Q: What is the target, and where is the site?

A: It is a Pseudomonas phage tail protein, possibly just one domain. The site spans several strands and neighbouring loops. All structures and binding effects here come from prediction, not laboratory measurement.

Q: The target sequence is: MAKSYAKPTLKDFPVTGEVTISLSKVKTLTVKIPDAAFDPYSNARLTLGVGSTSPTPVGAFTPLTEGEEGTPCKDVTMTLTNADLTAYLDKLVELRYEVSYESWDPDMSEPQLLRIKA

The starting design, a 92-residue minibinder, is: SLSRRRVLSEEEKEEFERRFEERLKNLDPNLSVSVEVLKKTLIILVFRRDENGNERELFNIQVVIRPGMSFEELFERALSLARKVMERRRRQ

Computed backbone of the complex, before any changes:
Amino acid sequence: MAKSYAKPTLKDFPVTGEVTISLSKVKTLTVKIPDAAFDPYSNARLTLGVGSTSPTPVGAFTPLTEGEEGTPCKDVTMTLTNADLTAYLDKLVELRYEVSYESWDPDMSEPQLLRIKA
Amino acid sequence: SLSRRRVLSEEEKEEFERRFEERLKNLDPNLSVSVEVLKKTLIILVFRRDENGNERELFNIQVVIRPGMSFEELFERALSLARKVMERRRRQ
């Protein structure tokens, strides 16, 4: 079993199993990456997926570590825009972050469920 | 070659990208690559173009750039990883 990473949380939303996102009210969604003992030189990227389909990456990679020793960063955030979510209107989407380091197989976090509404 | 503190110049990044894509196209002409450097990590995104012209990321690989690595050492390490991923994906 690959490393287990806790689900991301959302700034300004309660930490719950499902969060409803209104695209008309939310222009940007700040995604918080839980602090963890990330391996040196790890990077993260967000993914969105529906059901059993392969997740779709969104946005650029963000470093999870800093400095010469590769010390884990704290309070890492990443951003989704409502444009990133438009394709998921009226769907239940799984928001995850993938953790990549020197390997070919990134580790995926547990999902935060998003219910996307107009 | 690569400096001890610097990873790749923009010129080196563009050359890496060109050569890497050329090598992958020998395996599958529909592949293309994008190379990014994020601090001490070389990130290579590999895309595949379908018959409709849509381009999707097929996989990515990441290589930590160690002090003293030459351009050629970095290139061959990255290529080795990409080949392993492509072989694994063929078996699935």

Each round edits the template, meaning the best design so far. Assume L38P/T41G/L74A is introduced. Is binding predicted to drop?

A: Yes, it is predicted to drop sharply. The binder's loop residue L38 rests against target N43, F61, T62 and P63, whereas proline reaches only N43. Glycine gives up T41's faint contact with target Y41 and N43, and binder position 74 has no lasting contact either way. Binder K40 also loses its salt bridge to target E68. The shrunken loop contact may matter, but no edit can be blamed alone.

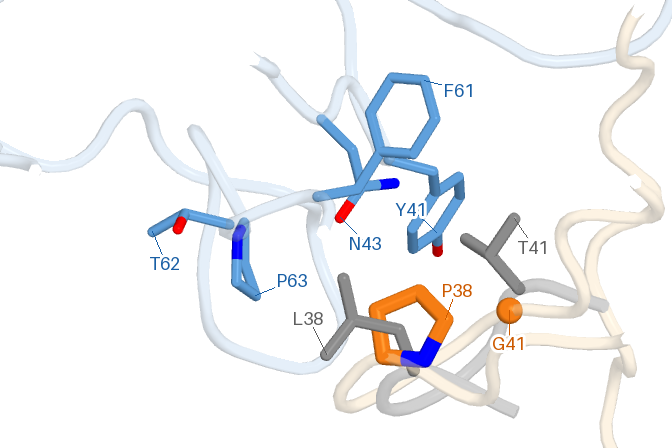
L38P and T41G near target Y41, N43, F61, T62 and P63, with old side chains gray, new ones orange and target residues blue. Dashes in these pictures mark polar contacts in a single prediction; some don't hold up in repeat predictions, and the text doesn't count them.

Q: How does L45D alter the interaction?

A: The predicted interaction is greatly diminished, and the binder has no reliable placement. Its L45, in the second strand, only grazes target R45 and F61, so lost contacts explain little. Aspartate suits strands poorly and may disturb the binder's sheet.

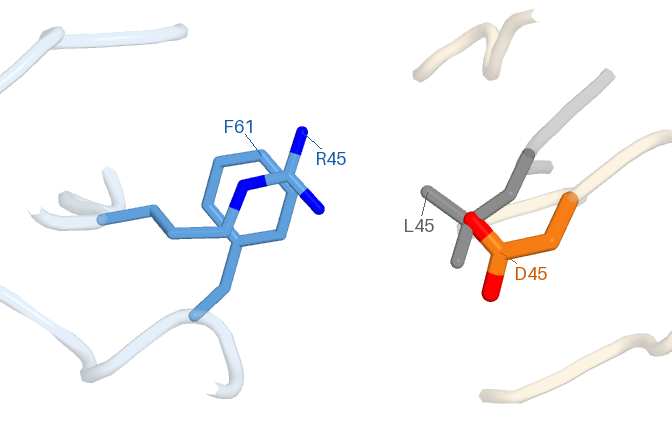
L45D beside target R45 and F61.

Q: Would L38E outcompete the template?

A: No, it is predicted to lose badly, with no dependable pose. Leucine covers a largely nonpolar patch around target F61 and P63, where burying a charged carboxylate would probably be costly.

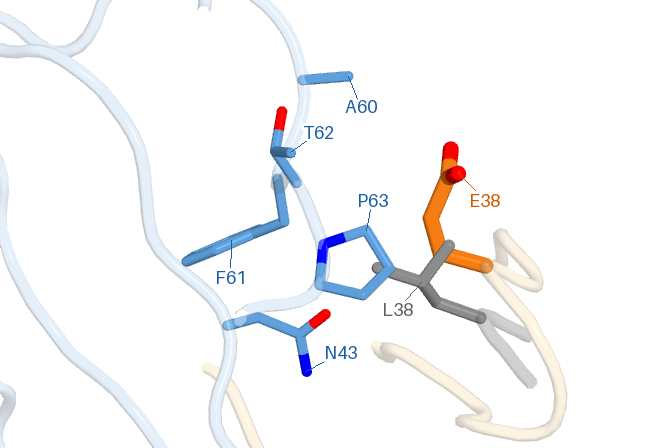
L38E near target N43, A60, F61, T62 and P63.

Q: Is binding worse or better with Q62L?

A: Worse, the prediction says. Binder Q62, in the third strand, hydrogen-bonds to target N43 and touches S100. Leucine contacts both, plus target F61 and Y101, but cannot make that bond. Although binder T41 gains its own bond to N43, the result suggests that extra nonpolar contact does not replace a polar partner at position 62.

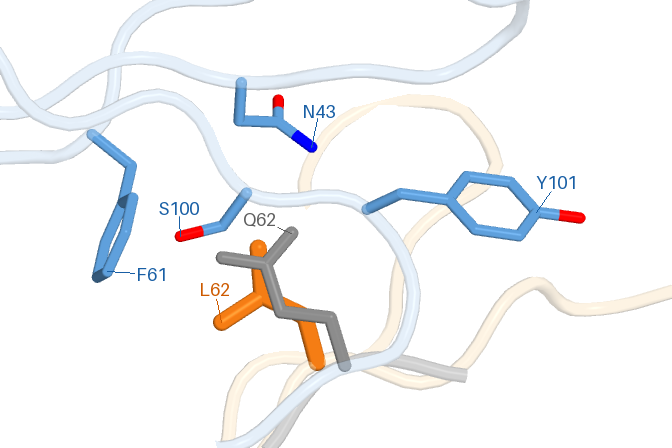
Q62L among target N43, F61, S100 and Y101.

Q: What would you expect from Q62H?

A: Expect stronger binding, probably. Histidine keeps the hydrogen bond to target N43 while laying its ring against N43, F61 and S100. Binder T41 also bonds to N43 and settles against target Y41. The ring seems to supply broader contact without sacrificing polarity. Q62H joins the template.

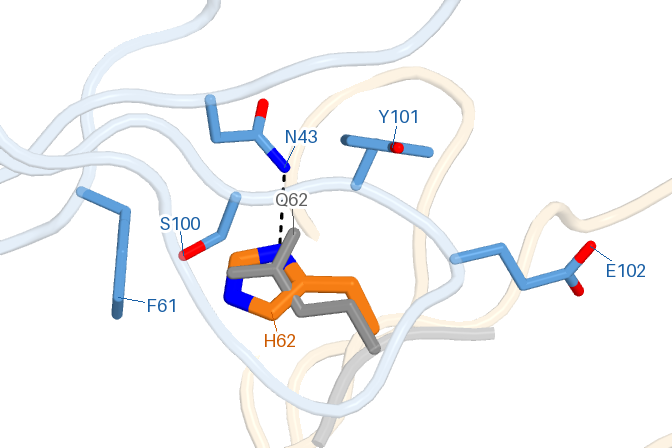
Q62H among target N43, F61, S100, Y101 and E102.

Q: Is the binder worse than the template after K84E?

A: No, it is predicted to bind about the same. Binder K84, in the second helix, leans on target W104, while glutamate finds no lasting partner. That contact appears dispensable, and the template keeps lysine.

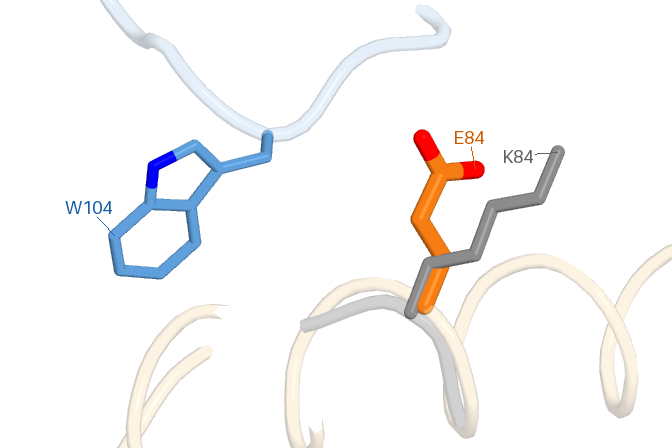
K84E near target W104.

Q: Assume E36Q/K40M/V64I is introduced. Is binding predicted to drop?

A: No, it is predicted to rise. Binder E36, in the first strand, has no stable contact, but glutamine lies against target A60 and F61 and hydrogen-bonds to the F61 backbone. M40 trades lysine's salt bridge with target E68 for contact with G67, staying against Y41. I64, slightly bulkier than valine, keeps the contacts with target Y41 and E102, including a backbone hydrogen bond to E102. Binder L38 lets go of target F61 and T62. The credit cannot be divided, and all three edits enter the template.

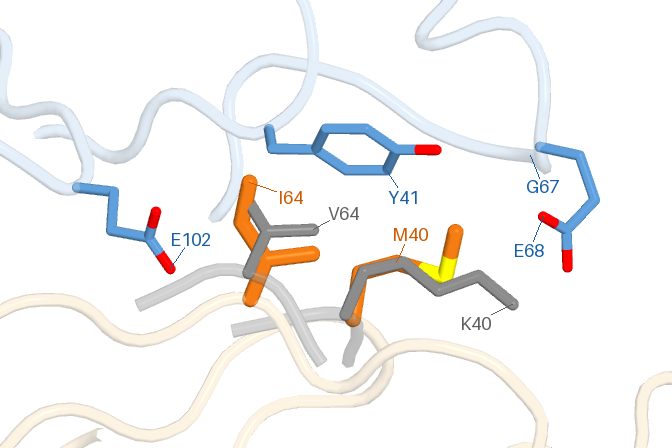
K40M and V64I near target Y41, G67, E68 and E102.

Q: How does L38Y/M40F/R77Y alter the interaction?

A: It is greatly diminished in the prediction. Binder Y38 keeps leucine's contact with target P63 and bonds to the F61 backbone, while Q36 loses its hold on F61. F40 adds target E68 to methionine's contacts. In the second helix, Y77 replaces a salt bridge to target E102 with a hydrogen bond. Displacing Q36 or losing the charge pair could each contribute.

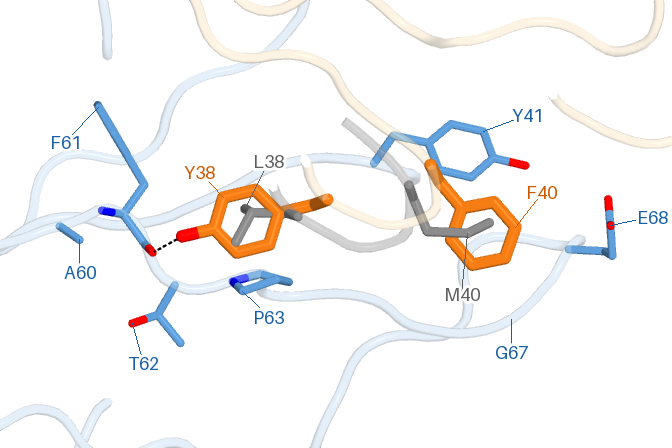
M40F and L38Y near target Y41, F61, P63, G67 and E68.

Q: Would E57Q outcompete the template?

A: No, it is predicted to lose by a wide margin. Binder E57, in the third strand, forms a salt bridge with target R45. Glutamine is nearly the same shape and still hydrogen-bonds to R45, which points to the negative charge as the important feature. Binder Q36 and I43 also lose some contact.

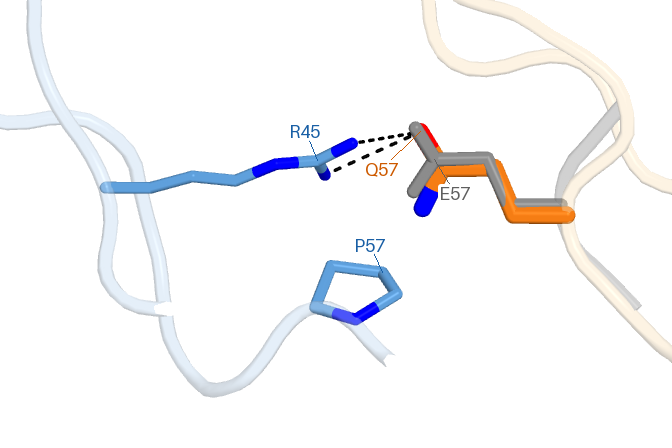
E57Q near target R45 and P57.

Q: Is binding worse or better with Q36E/H62I/I64V?

A: Much worse, as modelled. Back as glutamate, binder residue 36 leaves target A60 and F61. I62 still touches target F61, S100 and Y101 but loses N43, hydrogen bond included. V64 stays against target Y41 and E102 without the backbone bond. The loss at 62 echoes Q62L, though the two reversions may share the blame.

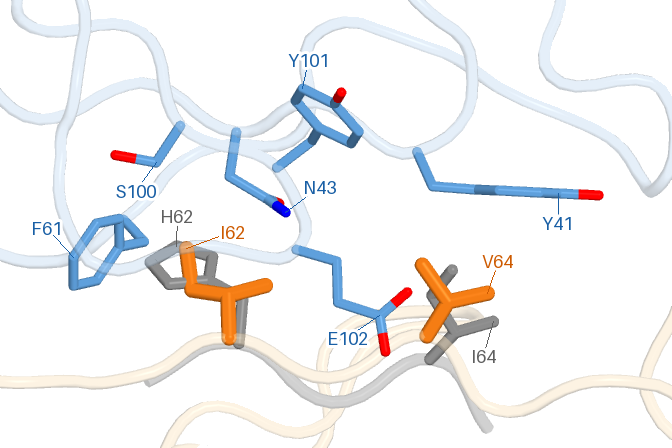
H62I and I64V near target Y41, N43, F61, S100, Y101 and E102.

Q: What would you expect from R5K/L45K/R88Q?

A: Expect far weaker binding, most likely. The binder's loop residue R5 forms a salt bridge with target E68, which lysine fails to keep. Binder K45 touches target F61 but brings a positive charge close to target R45. Binder Q88 swaps arginine's marginal contact with target D105 for a hydrogen bond to W104. Repulsion and the lost bridge are both plausible causes.

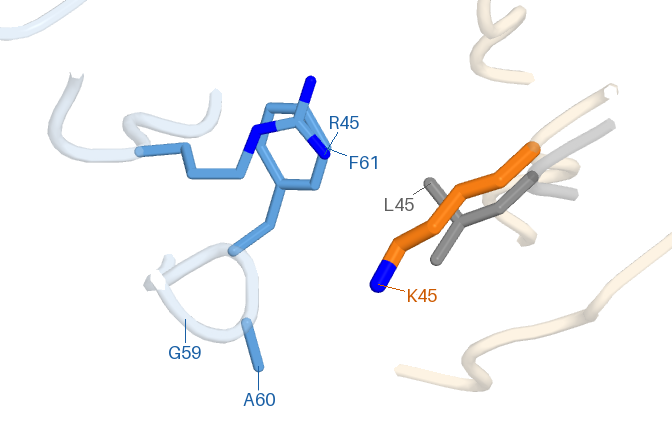
L45K near target R45, G59, A60 and F61.

Q: Is the binder worse than the template after R5Y/L38H/I64M?

A: Yes, it is predicted to bind much worse. Binder Y5 bonds to the backbone of target E68 instead of pairing with its charge. H38 touches target P63, as leucine does. M64 keeps target Y41 but loses E102 and the backbone bond, perhaps because methionine is more flexible than the branched isoleucine. Binder T41's bond to target N43 also goes. These effects cannot be separated.

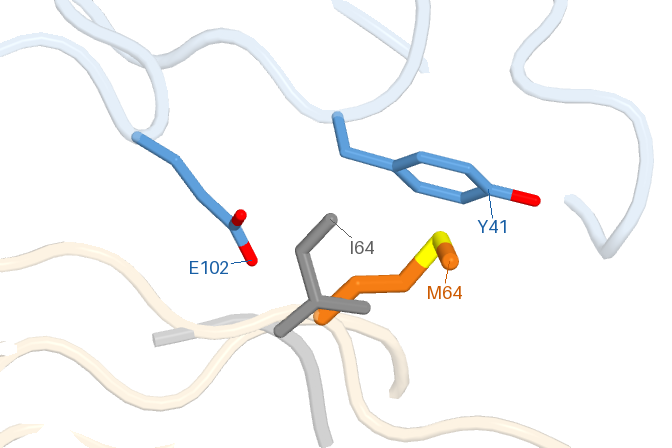
I64M near target Y41 and E102.

Q: Assume Q36R/M40K/T41G is introduced. Is binding predicted to drop?

A: Yes, a steep drop is predicted, and no trustworthy pose emerges. In the template, binder Q36 holds target A60 and F61, M40 meets target Y41 and G67, and T41 bonds to target N43. Glycine cannot make that side-chain bond and may loosen the strand, but without a pose the cause stays uncertain.

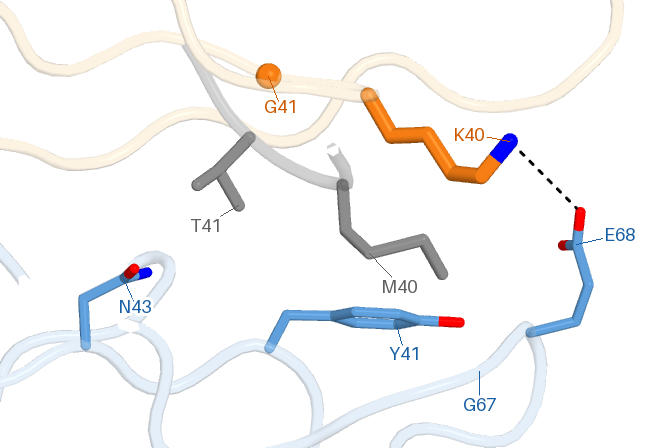
M40K and T41G near target Y41, N43, G67 and E68.

Q: How does I43M alter the interaction?

A: The modelled interaction is diminished. In the binder's second strand, methionine touches target N43 and F61 just as isoleucine does, but its neighbours shift. Binder N60 loses F61, and H62 leaves N43 to bond with the backbone of target Y41, S100 and Y101. The compact, branched isoleucine may help hold those neighbours in place.

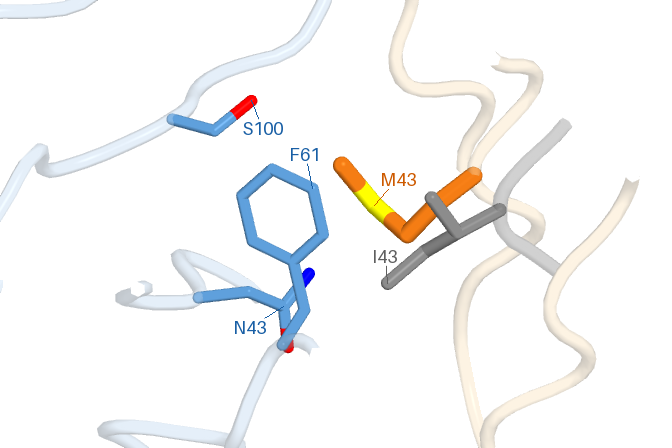
I43M near target N43, F61 and S100.

Q: Would N60H/V63H/R66H outcompete the template?

A: No, it is predicted to fall far behind. Binder H60 keeps asparagine's contact with target F61, adds P106, and hydrogen-bonds to target R45 and S100. Binder H63 and H66 give up only faint contacts with target E102. Elsewhere, binder Q36 loses target F61 and M40 loses G67. The new bonds may come at the expense of the wider fit, though no single edit is isolated.

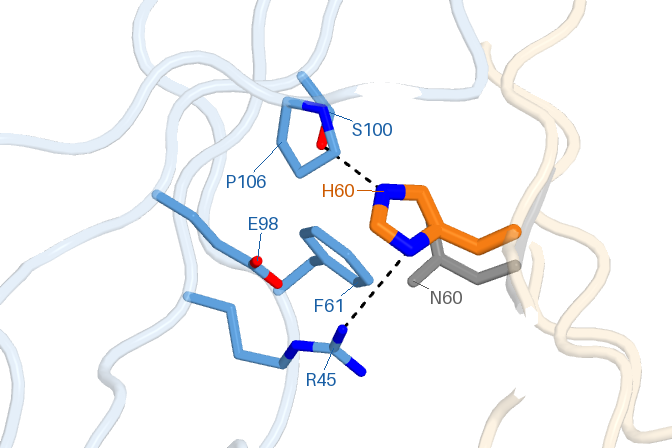
N60H near target R45, F61, E98, S100 and P106.

Q: Is binding worse or better with L45A/E57Y/H62R?

A: Far worse by prediction, with no convincing placement of the binder. A45 shortens a strand side chain near target F61, Y57 removes the charge that pairs with target R45, and R62 puts a long, charged group where histidine fits against target N43. E57Q suggests that losing the charge could be enough, but the other edits may contribute.

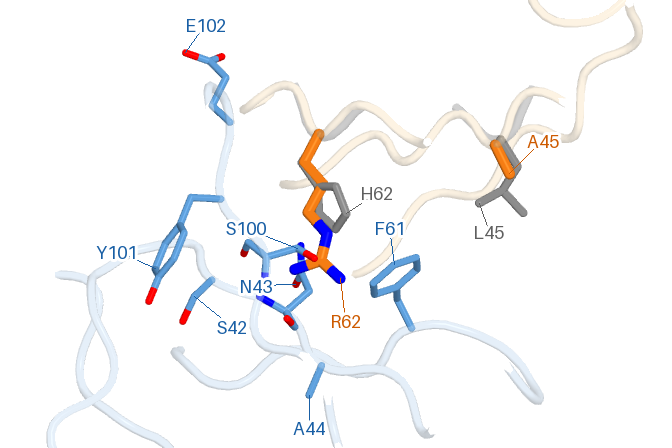
H62R and L45A, laid onto the earlier design's pose, near target N43, F61, S100, Y101 and E102.

Q: Which design is best overall?

A: The template carrying E36Q/K40M/Q62H/V64I. It is predicted to bind far better than the start, with a confidently modelled interface.

Its sequence is: SLSRRRVLSEEEKEEFERRFEERLKNLDPNLSVSVQVLKMTLIILVFRRDENGNERELFNIHVIIRPGMSFEELFERALSLARKVMERRRRQ

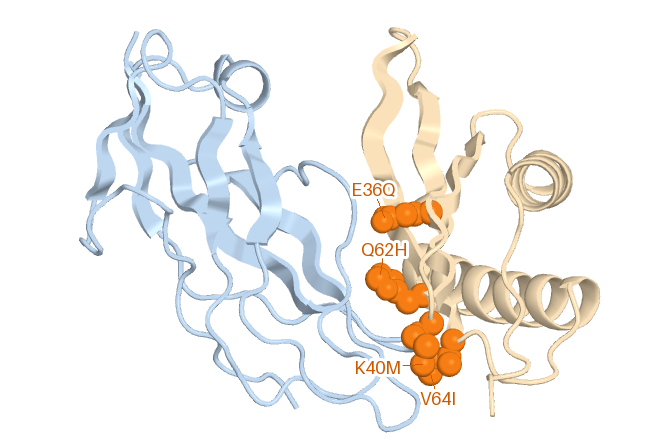
The whole final complex, with the target pale blue, the binder pale orange and side chains that differ from the start as orange spheres.

Q: What does this target want from a binder?

A: The predictions favor a snug fit around target N43 and F61, supported by charge pairs. The clearest preferences come from single edits: histidine at binder position 62, combining ring contact with a hydrogen bond to N43; a negative charge at 57, facing target R45; and isoleucine over methionine at 43. Binder position 84 tolerates a charge reversal.

Combined edits give more tentative support to binder Q36 bonding to the target's F61 backbone, M40 and I64 against target Y41, and T41 bonding to target N43. The same holds for binder R5 and R77, paired with target E68 and E102.

The predictions favor keeping leucine at binder positions 38 and 45, and avoiding acidic side chains there, a purely nonpolar one at 62, or a neutral one at 57. They also favor caution with new hydrogen bonds, since several variants gain them while losing established contacts and fare worse.